# Antibody substitutions against a dinitrogenase iron-molybdenum cofactor biosynthesis domain-containing protein

The target is a bacterial dinitrogenase iron-molybdenum cofactor biosynthesis domain-containing protein.

Target sequence: MFKSLFIIMAPDGDPSKHRATITTDKAEVTAVFIEMMNFDQAVDVAKDMVQKQGVQSVYLCAGFTHQAVARIASAVGGRAAVQVARGDVPSTMLAGEILTKEGWFEEEG

Starting antibody Fv, with heavy chain (HC) and light chain (LC) each numbered sequentially: VH: EVQLVQSGAEVKKPGESLKISCKGSGYKFRYLAVGWVRQMPGKGLEWMGFILIDDSDTNYAPSFQGQVTISADKSISTAYLQWSSLKASDTAMYYCARAREFNFILQIRSWGQGTLVTVSS VL: DIQMTQSPSSLSASVGDRVTITCRASQSIRSFLAWYQQKPGKAPKLLIYAADSLKSGVPSRFSGSGSGTDFTLTISSLQPEDFATYYCQQSYSLSLTFGQGTKVEIK

Modelled complex:
Amino acid sequence: MFKSLFIIMAPDGDPSKHRATITTDKAEVTAVFIEMMNFDQAVDVAKDMVQKQGVQSVYLCAGFTHQAVARIASAVGGRAAVQVARGDVPSTMLAGEILTKEGWFEEEG
Amino acid sequence: EVQLVQSGAEVKKPGESLKISCKGSGYKFRYLAVGWVRQMPGKGLEWMGFILIDDSDTNYAPSFQGQVTISADKSISTAYLQWSSLKASDTAMYYCARAREFNFILQIRSWGQGTLVTVSS
Amino acid sequence: DIQMTQSPSSLSASVGDRVTITCRASQSIRSFLAWYQQKPGKAPKLLIYAADSLKSGVPSRFSGSGSGTDFTLTISSLQPEDFATYYCQQSYSLSLTFGQGTKVEIK
């Protein structure tokens, strides 16, 4: 069984509430939302899933900084692969427009 | 809403060092970016650069690279702007700006009250 | 660097007038444009983001339009509190840049 973890962000993400697992005979993927830019949550989720759930590969969404990727890679200590998605410029800019219109950059007050 | 509170006005002489501060409150400040904006007397707004508070990753506008230091202490929710040797041309109002960053997109949403820096003989 | 050019640099208007300020970018910035209002001695205040999205709490007499290189801020009926300097600002690049400002004065 190949077990993978996908960590994604939303302004209202809560890793204790916003997760889902999809399973086949050969693979299991768990998707988990963290609060946008809250990399402490990402480190905790990755460590826990690798240590307690046997996750073998961690995929990080495009919002993860290089320093955040390094923190997660260090935290799992080579026990799981750590990879990050990067988009090309046209897609990055289009996604930025969409997220701006959806209020992802707004302050909650 | 999280407020940004800047340190008070400064009167300095050329050649002196200075470090001004921008303190966030009420929100998880460490997960945000803080930018700095200069406004020279009677002039417009100039972007100086920003810092991601949590990891201290900085990005300077080209004309300010090497001219100032942007830093942060996430343990006290504070960002800093610093000069090693002030010039008379550094006389300006300096604003900090609270921003969010995601996937190479940075957007300012709120501002501190400003710190007036006067550099004169 | 992306240059932002505002027009006009200043204007005089009366209460109740319709005011239009334009902003031109030196290259396409898609919709990554914000408008700010600044009064003397005060920090800038965000009015419009994403070219046409009104910031919460900003009066509906303010509106923004445009995409690409040409953008417009409109005040449909100028009020006494609207006499200020207005700035556009692009966020297409991490090297943010502002327009030079447009001062709206009482006639």

All structures and binding effects described here are computed, and none has been checked by experiment.

Variant 1. HC phenylalanine 102 to lysine is paired with LC serine 31 to tyrosine. The phenylalanine, in CDR-H3, lies against target Met9, Met36, Gly63, Leu99 and Phe105, while the CDR-L1 serine hydrogen-bonds to target Glu97. Predicted affinity is much lower, and the starting design remains the running best. No reliable binding arrangement emerges. Placing a charge among greasy side chains is probably costly, though the serine's replacement may contribute.

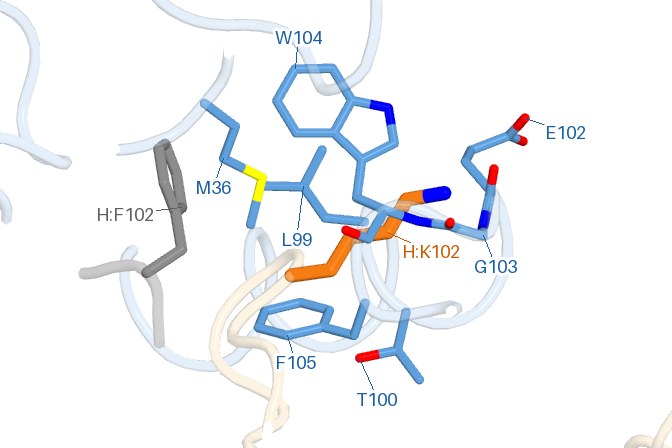
HC phenylalanine 102 to lysine, overlaid on the earlier design's pose near target Met36, Leu99 and Phe105, with the old side chain gray, the new one orange and target residues blue. Dashes in these pictures mark polar contacts in a single prediction; the description keeps to bonds found in a majority of the models.

Variant 2. The substitutions are HC aspartate 55 to phenylalanine, in CDR-H2, and HC arginine 109 to tyrosine, in CDR-H3. The aspartate touches target Gln67. The arginine lies along target Phe105, Glu106 and Glu107, forming a salt bridge with Glu106. The variant is predicted to bind more weakly and is dropped. HC Phe55 adds contacts with target Phe39, Ala68 and Arg71, but HC Tyr109 retains only Glu107, and HC Gln107 loses its hydrogen bond to target Thr100. The lost polar interactions may outweigh the added packing.

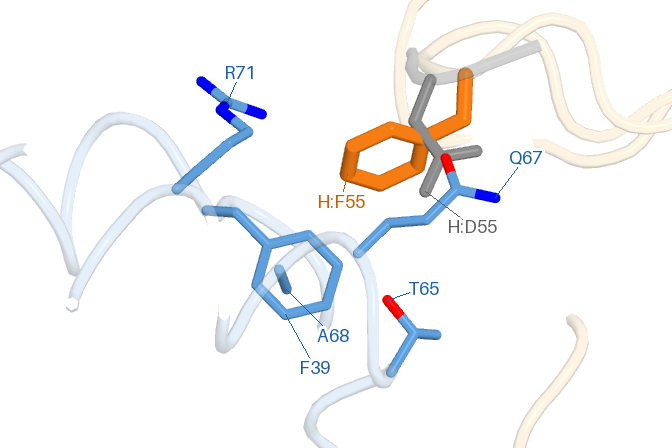
HC aspartate 55 to phenylalanine, with target Phe39, Gln67, Ala68 and Arg71.

Variant 3. Two CDR-H3 residues change: HC asparagine 103 to leucine and HC isoleucine 105 to valine. The first contacts target Ala62, the second target Met93 and Phe105. Predicted binding is reduced, so neither is kept. Leucine still meets Ala62, while the shorter valine trades Met93 for Gly96, and the hydrogen bond to target Thr100 disappears. The loop may sit less snugly against the target helix.

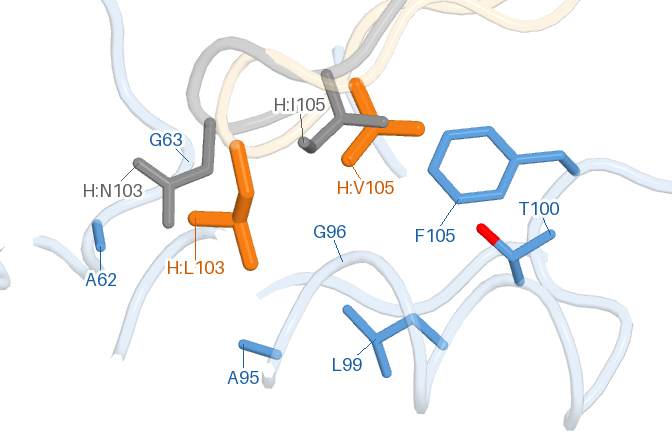
HC asparagine 103 to leucine and isoleucine 105 to valine, with target Ala62, Gly96 and Phe105.

Variant 4. The single substitution is LC tyrosine 49 to leucine, at a framework position resting against target Thr100 and Glu106. Predicted affinity is far lower, and the starting design stands. The complex cannot be modeled with confidence. Leucine lacks the ring's reach and polar tip, which may be needed to meet this polar surface or to support neighboring antibody loops.

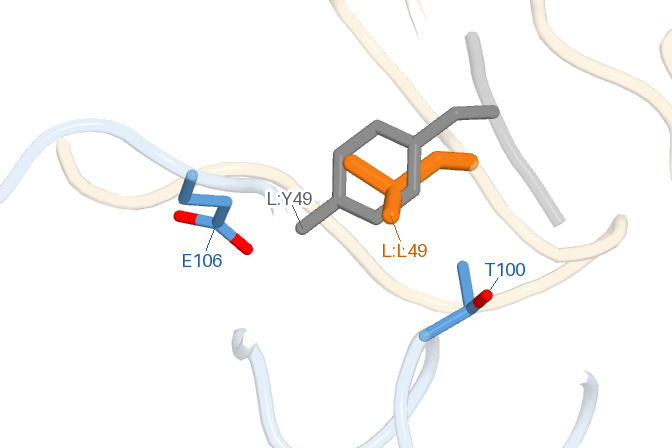
LC tyrosine 49 to leucine, with target Thr100 and Glu106.

Variant 5. HC tyrosine 27 to glutamine accompanies LC aspartate 52 to leucine. The CDR-H1 tyrosine only grazes target Glu35, whereas the CDR-L2 aspartate forms a salt bridge with target Lys101. Predicted binding is essentially unchanged, and the pair is not adopted. Neither new residue makes a lasting contact. The salt bridge seems dispensable, perhaps because water solvates these charges about as well as they satisfy each other.

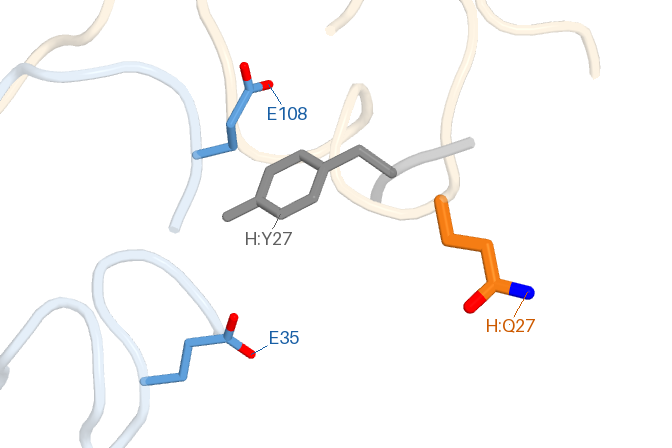
HC tyrosine 27 to glutamine, with target Glu35 and Glu108.

Variant 6. HC phenylalanine 104 to lysine, in CDR-H3, is combined with LC serine 53 to isoleucine, in CDR-L2. Neither original residue touches the target consistently. Predicted affinity is higher, and this becomes the running best. LC Ile53 packs against target Lys101, whose long hydrocarbon stem can suit a nonpolar partner. HC Lys104 has no stable contact here, but HC Arg100 now reaches target Met36 and HC Phe102 reaches target Trp104. Either substitution could be responsible for the gain.

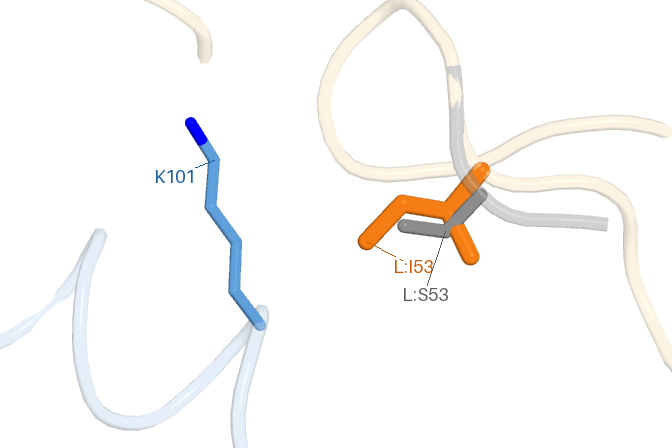
LC serine 53 to isoleucine, with target Lys101.

Variant 7. The changes are HC aspartate 55 to glutamate and LC phenylalanine 32 to leucine. The aspartate touches target Gln67, and the CDR-L1 phenylalanine covers target Met93, Gly96 and Glu97. This variant is predicted to bind more tightly and takes over as the running best. HC Glu55 contacts target Phe39, Thr65 and Gln67 and hydrogen-bonds to Thr65, while LC Leu32 keeps only Glu97. Glutamate's extra methylene plausibly brings its carboxylate within bonding range, although its effect is not isolated.

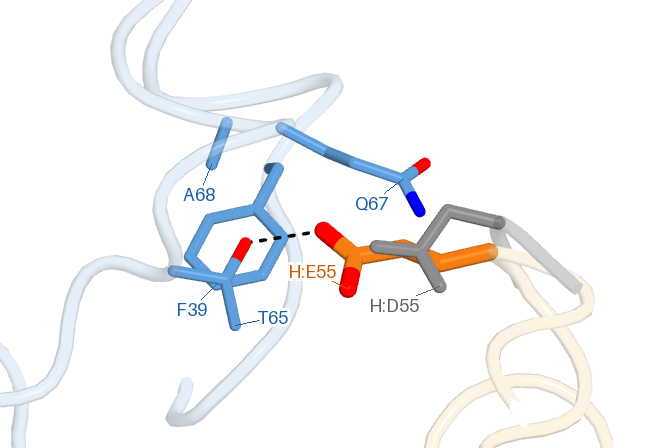
HC aspartate 55 to glutamate, with target Phe39, Thr65, Gln67 and Ala68.

Variant 8. HC arginine 100 to glutamate comes with LC leucine 32 to valine. The CDR-H3 arginine lies against target Met36 and Phe105 and hydrogen-bonds to the backbone of target Glu106. The leucine touches target Glu97. Predicted binding is sharply reduced, leaving variant 7 in place. The model finds no dependable placement. Swapping a hydrogen-bond donor for a negative charge near target Glu106 and Glu107 is a likely cause, though the smaller valine may also matter.

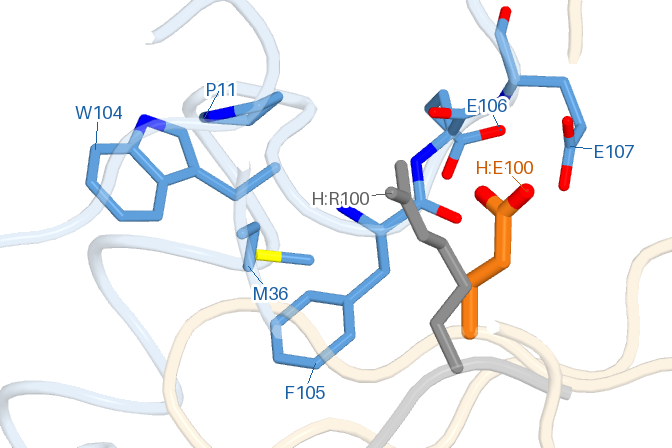
HC arginine 100 to glutamate, overlaid on the earlier design's pose near target Met36, Phe105, Glu106 and Glu107.

Variant 9. HC asparagine 103 to aspartate is joined by LC tyrosine 92 to lysine, in CDR-L3. These residues contact target Ala62 and Met93, respectively. The variant is predicted to bind much more weakly and is discarded. Both contacts persist, but HC Arg100, Ile105 and Arg109 lose packing with target Met36, Met93 and Glu106, respectively. Each new charge faces a nonpolar partner, which probably repays little of the cost of shedding water.

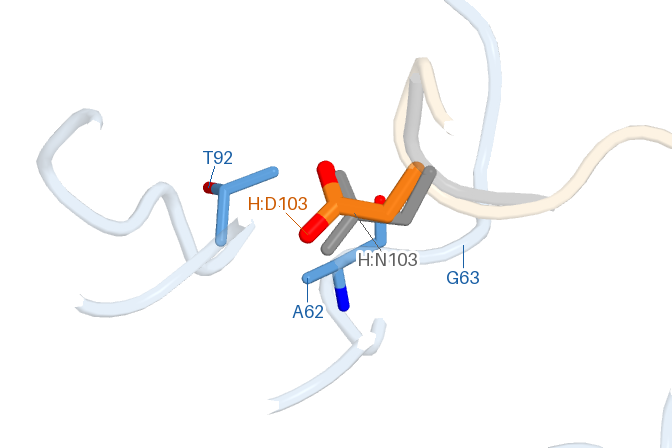
HC asparagine 103 to aspartate, with target Ala62, Gly63 and Thr92.

Variant 10. HC phenylalanine 102 to glycine removes a ring surrounded by target Met9, Met36, Gly63, Leu99, Trp104 and Phe105. Predicted affinity is much lower, and variant 7 remains the running best. No credible complex is obtained. Because this substitution comes alone, it marks the phenylalanine as an anchor. Glycine presumably leaves the hydrophobic pocket empty and may loosen the loop.

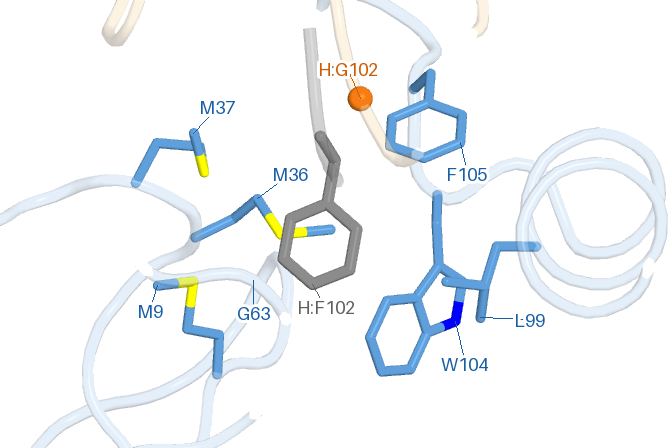
HC phenylalanine 102 to glycine, with target Met9, Met36, Leu99, Trp104 and Phe105.

Variant 11. HC aspartate 57 to tyrosine is tested with LC arginine 30 to lysine. The CDR-H2 aspartate brushes target Gln67. The CDR-L1 arginine lies over target Met93, Leu94 and Glu97 and forms a salt bridge with Glu97. Predicted binding is reduced, and both are set aside. Tyrosine remains marginal, while lysine keeps the packing but loses the salt bridge. Arginine's longer reach and forked guanidinium group may fit that carboxylate better.

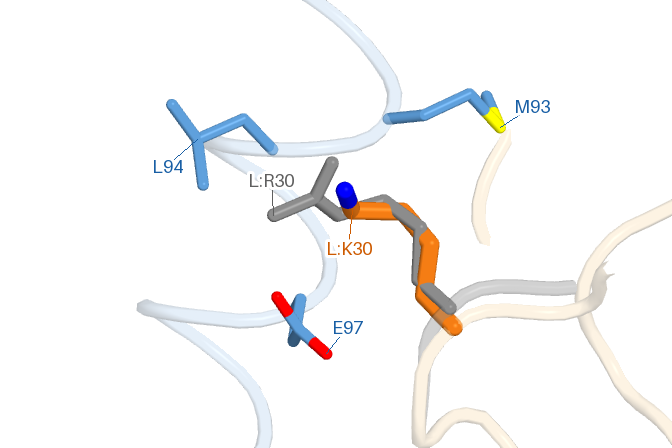
LC arginine 30 to lysine, with target Met93, Leu94 and Glu97.

Variant 12. HC phenylalanine 102 to tyrosine adds a hydroxyl to the ring seated among target Met9, Met36, Gly63, Leu99, Trp104 and Phe105. Predicted affinity is about the same, and phenylalanine stays. Tyrosine preserves all these contacts except Trp104. The ring appears to be what the pocket needs, with the hydroxyl merely tolerated.

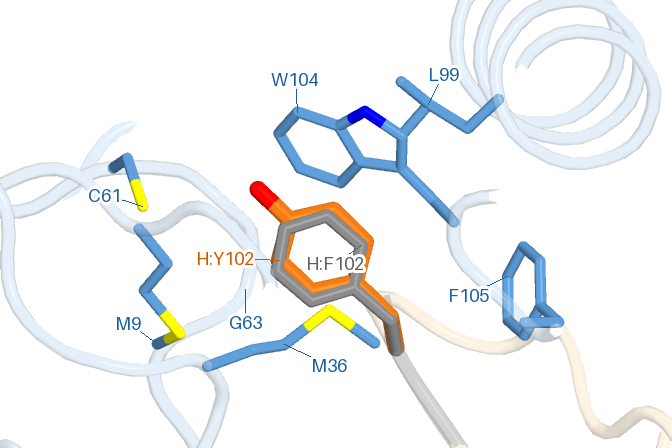
HC phenylalanine 102 to tyrosine, with target Met9, Met36, Gly63, Leu99, Trp104 and Phe105.

Variant 13. HC glutamate 101 to serine alters a CDR-H3 residue that only skims target Met37 and Phe105. Predicted binding is effectively unchanged, so variant 7 is retained. Serine makes similarly faint contacts, now including target Met36. Removing the negative charge seems to achieve little by itself.

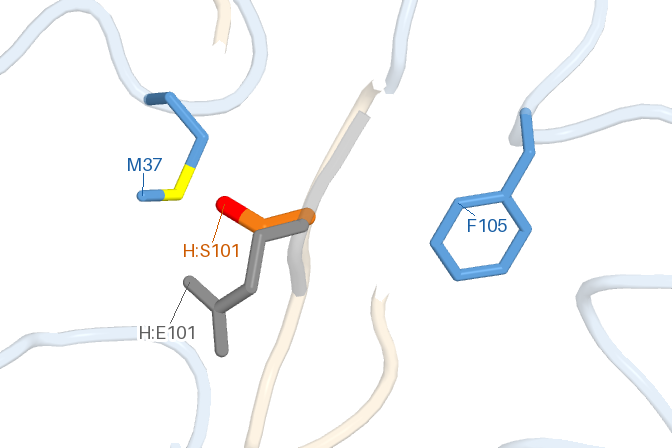
HC glutamate 101 to serine, with target Met37 and Phe105.

Variant 14. HC glutamate 101 to tyrosine replaces the same residue, loosely adjacent to target Met37 and Phe105. Predicted binding is improved, making this the running best. The tyrosine packs against Met37, and HC Asn103 gains contact with target Gly63. Since serine makes no clear difference, the benefit probably comes from the aromatic ring, a good partner for methionine's polarizable side chain.

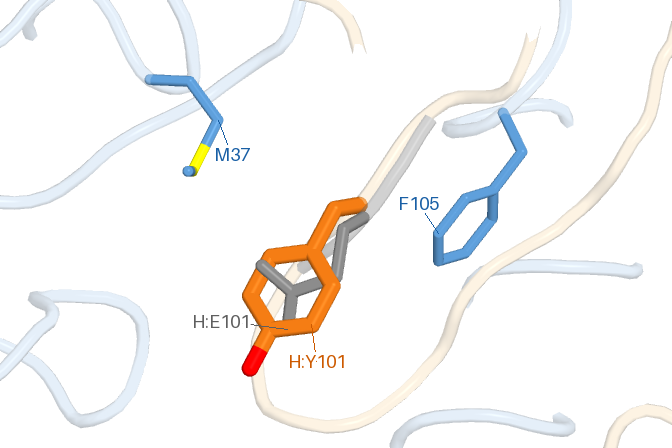
HC glutamate 101 to tyrosine, with target Met37 and Phe105.

Variant 15. HC arginine 98 to lysine changes a residue at the base of CDR-H3 that packs against target Glu107 and forms a salt bridge with it. Predicted affinity holds steady, and variant 14 stays the running best. Lysine maintains both interactions, suggesting that either positive side chain serves here.

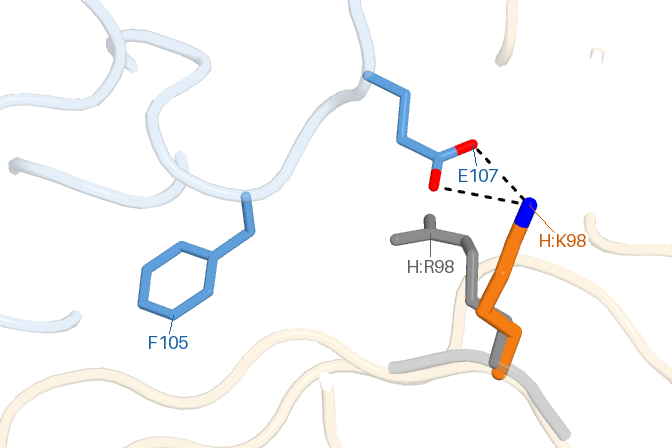
HC arginine 98 to lysine, with target Phe105 and Glu107.

Variant 16. HC leucine 52 to tyrosine enlarges a CDR-H2 residue in light contact with target Met37 and Thr65. The variant is predicted to bind more weakly and is not kept. The new tyrosine packs against target Met37 and Phe39 and hydrogen-bonds to the Met37 backbone. However, HC Tyr101 loses Met37, and HC Glu55 loses Phe39 and a hydrogen bond to the backbone of target Ala68. The added ring seems to displace neighbors that already serve this surface.

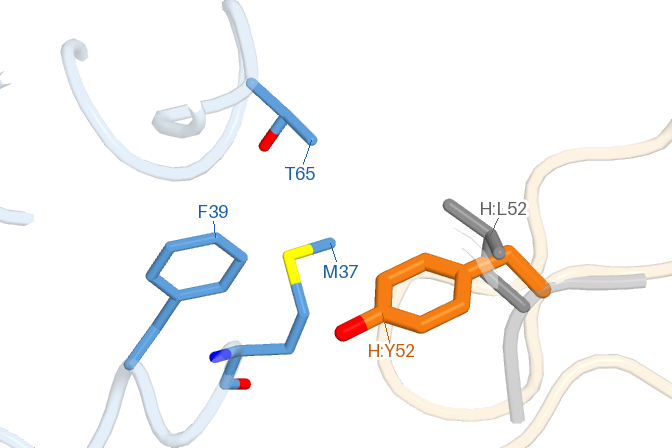
HC leucine 52 to tyrosine, with target Met37, Phe39 and Thr65.

The best design overall is variant 14, which carries HC Glu55, Tyr101 and Lys104 and LC Leu32 and Ile53. Its predicted affinity is much higher than that of the starting design, and its interface is modeled with confidence.

Final sequence: VH: EVQLVQSGAEVKKPGESLKISCKGSGYKFRYLAVGWVRQMPGKGLEWMGFILIDESDTNYAPSFQGQVTISADKSISTAYLQWSSLKASDTAMYYCARARYFNKILQIRSWGQGTLVTVSS VL: DIQMTQSPSSLSASVGDRVTITCRASQSIRSLLAWYQQKPGKAPKLLIYAADILKSGVPSRFSGSGSGTDFTLTISSLQPEDFATYYCQQSYSLSLTFGQGTKVEIK

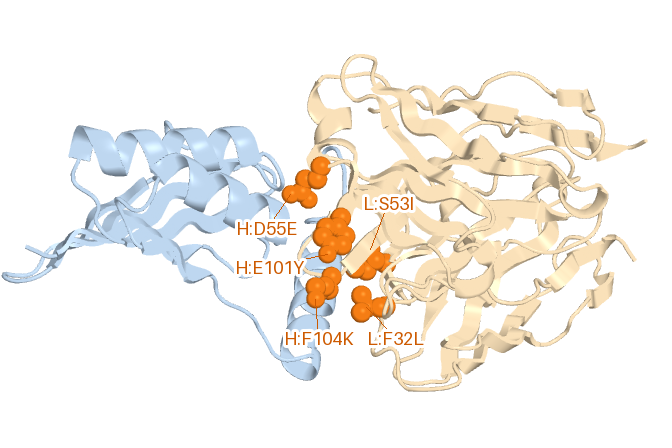
The whole final complex, with the target pale blue, the antibody pale orange and side chains that differ from the start as orange spheres.

Against this target, the predictions favor an aromatic anchor at HC 102, filling the pocket lined by target Met9, Met36, Leu99, Trp104 and Phe105. They also favor tyrosine at HC 101, against target Met37, and retaining LC Tyr49, beside target Glu106.

Around this core, the target's acidic residues appear to want positive partners: arginine or lysine at HC 98 for Glu107, and arginine at HC 100 and HC 109 near Glu106 and at LC 30 for Glu97. Glutamate at HC 55 suits target Thr65, and isoleucine at LC 53 suits target Lys101. Apart from HC 98, these preferences rest on paired substitutions and are less certain.

The predictions argue against emptying or charging the pocket, placing an acid near target Glu106 and Glu107, setting charges against target Ala62 and Met93, and adding bulk at HC 52, where new contacts come at the expense of existing ones.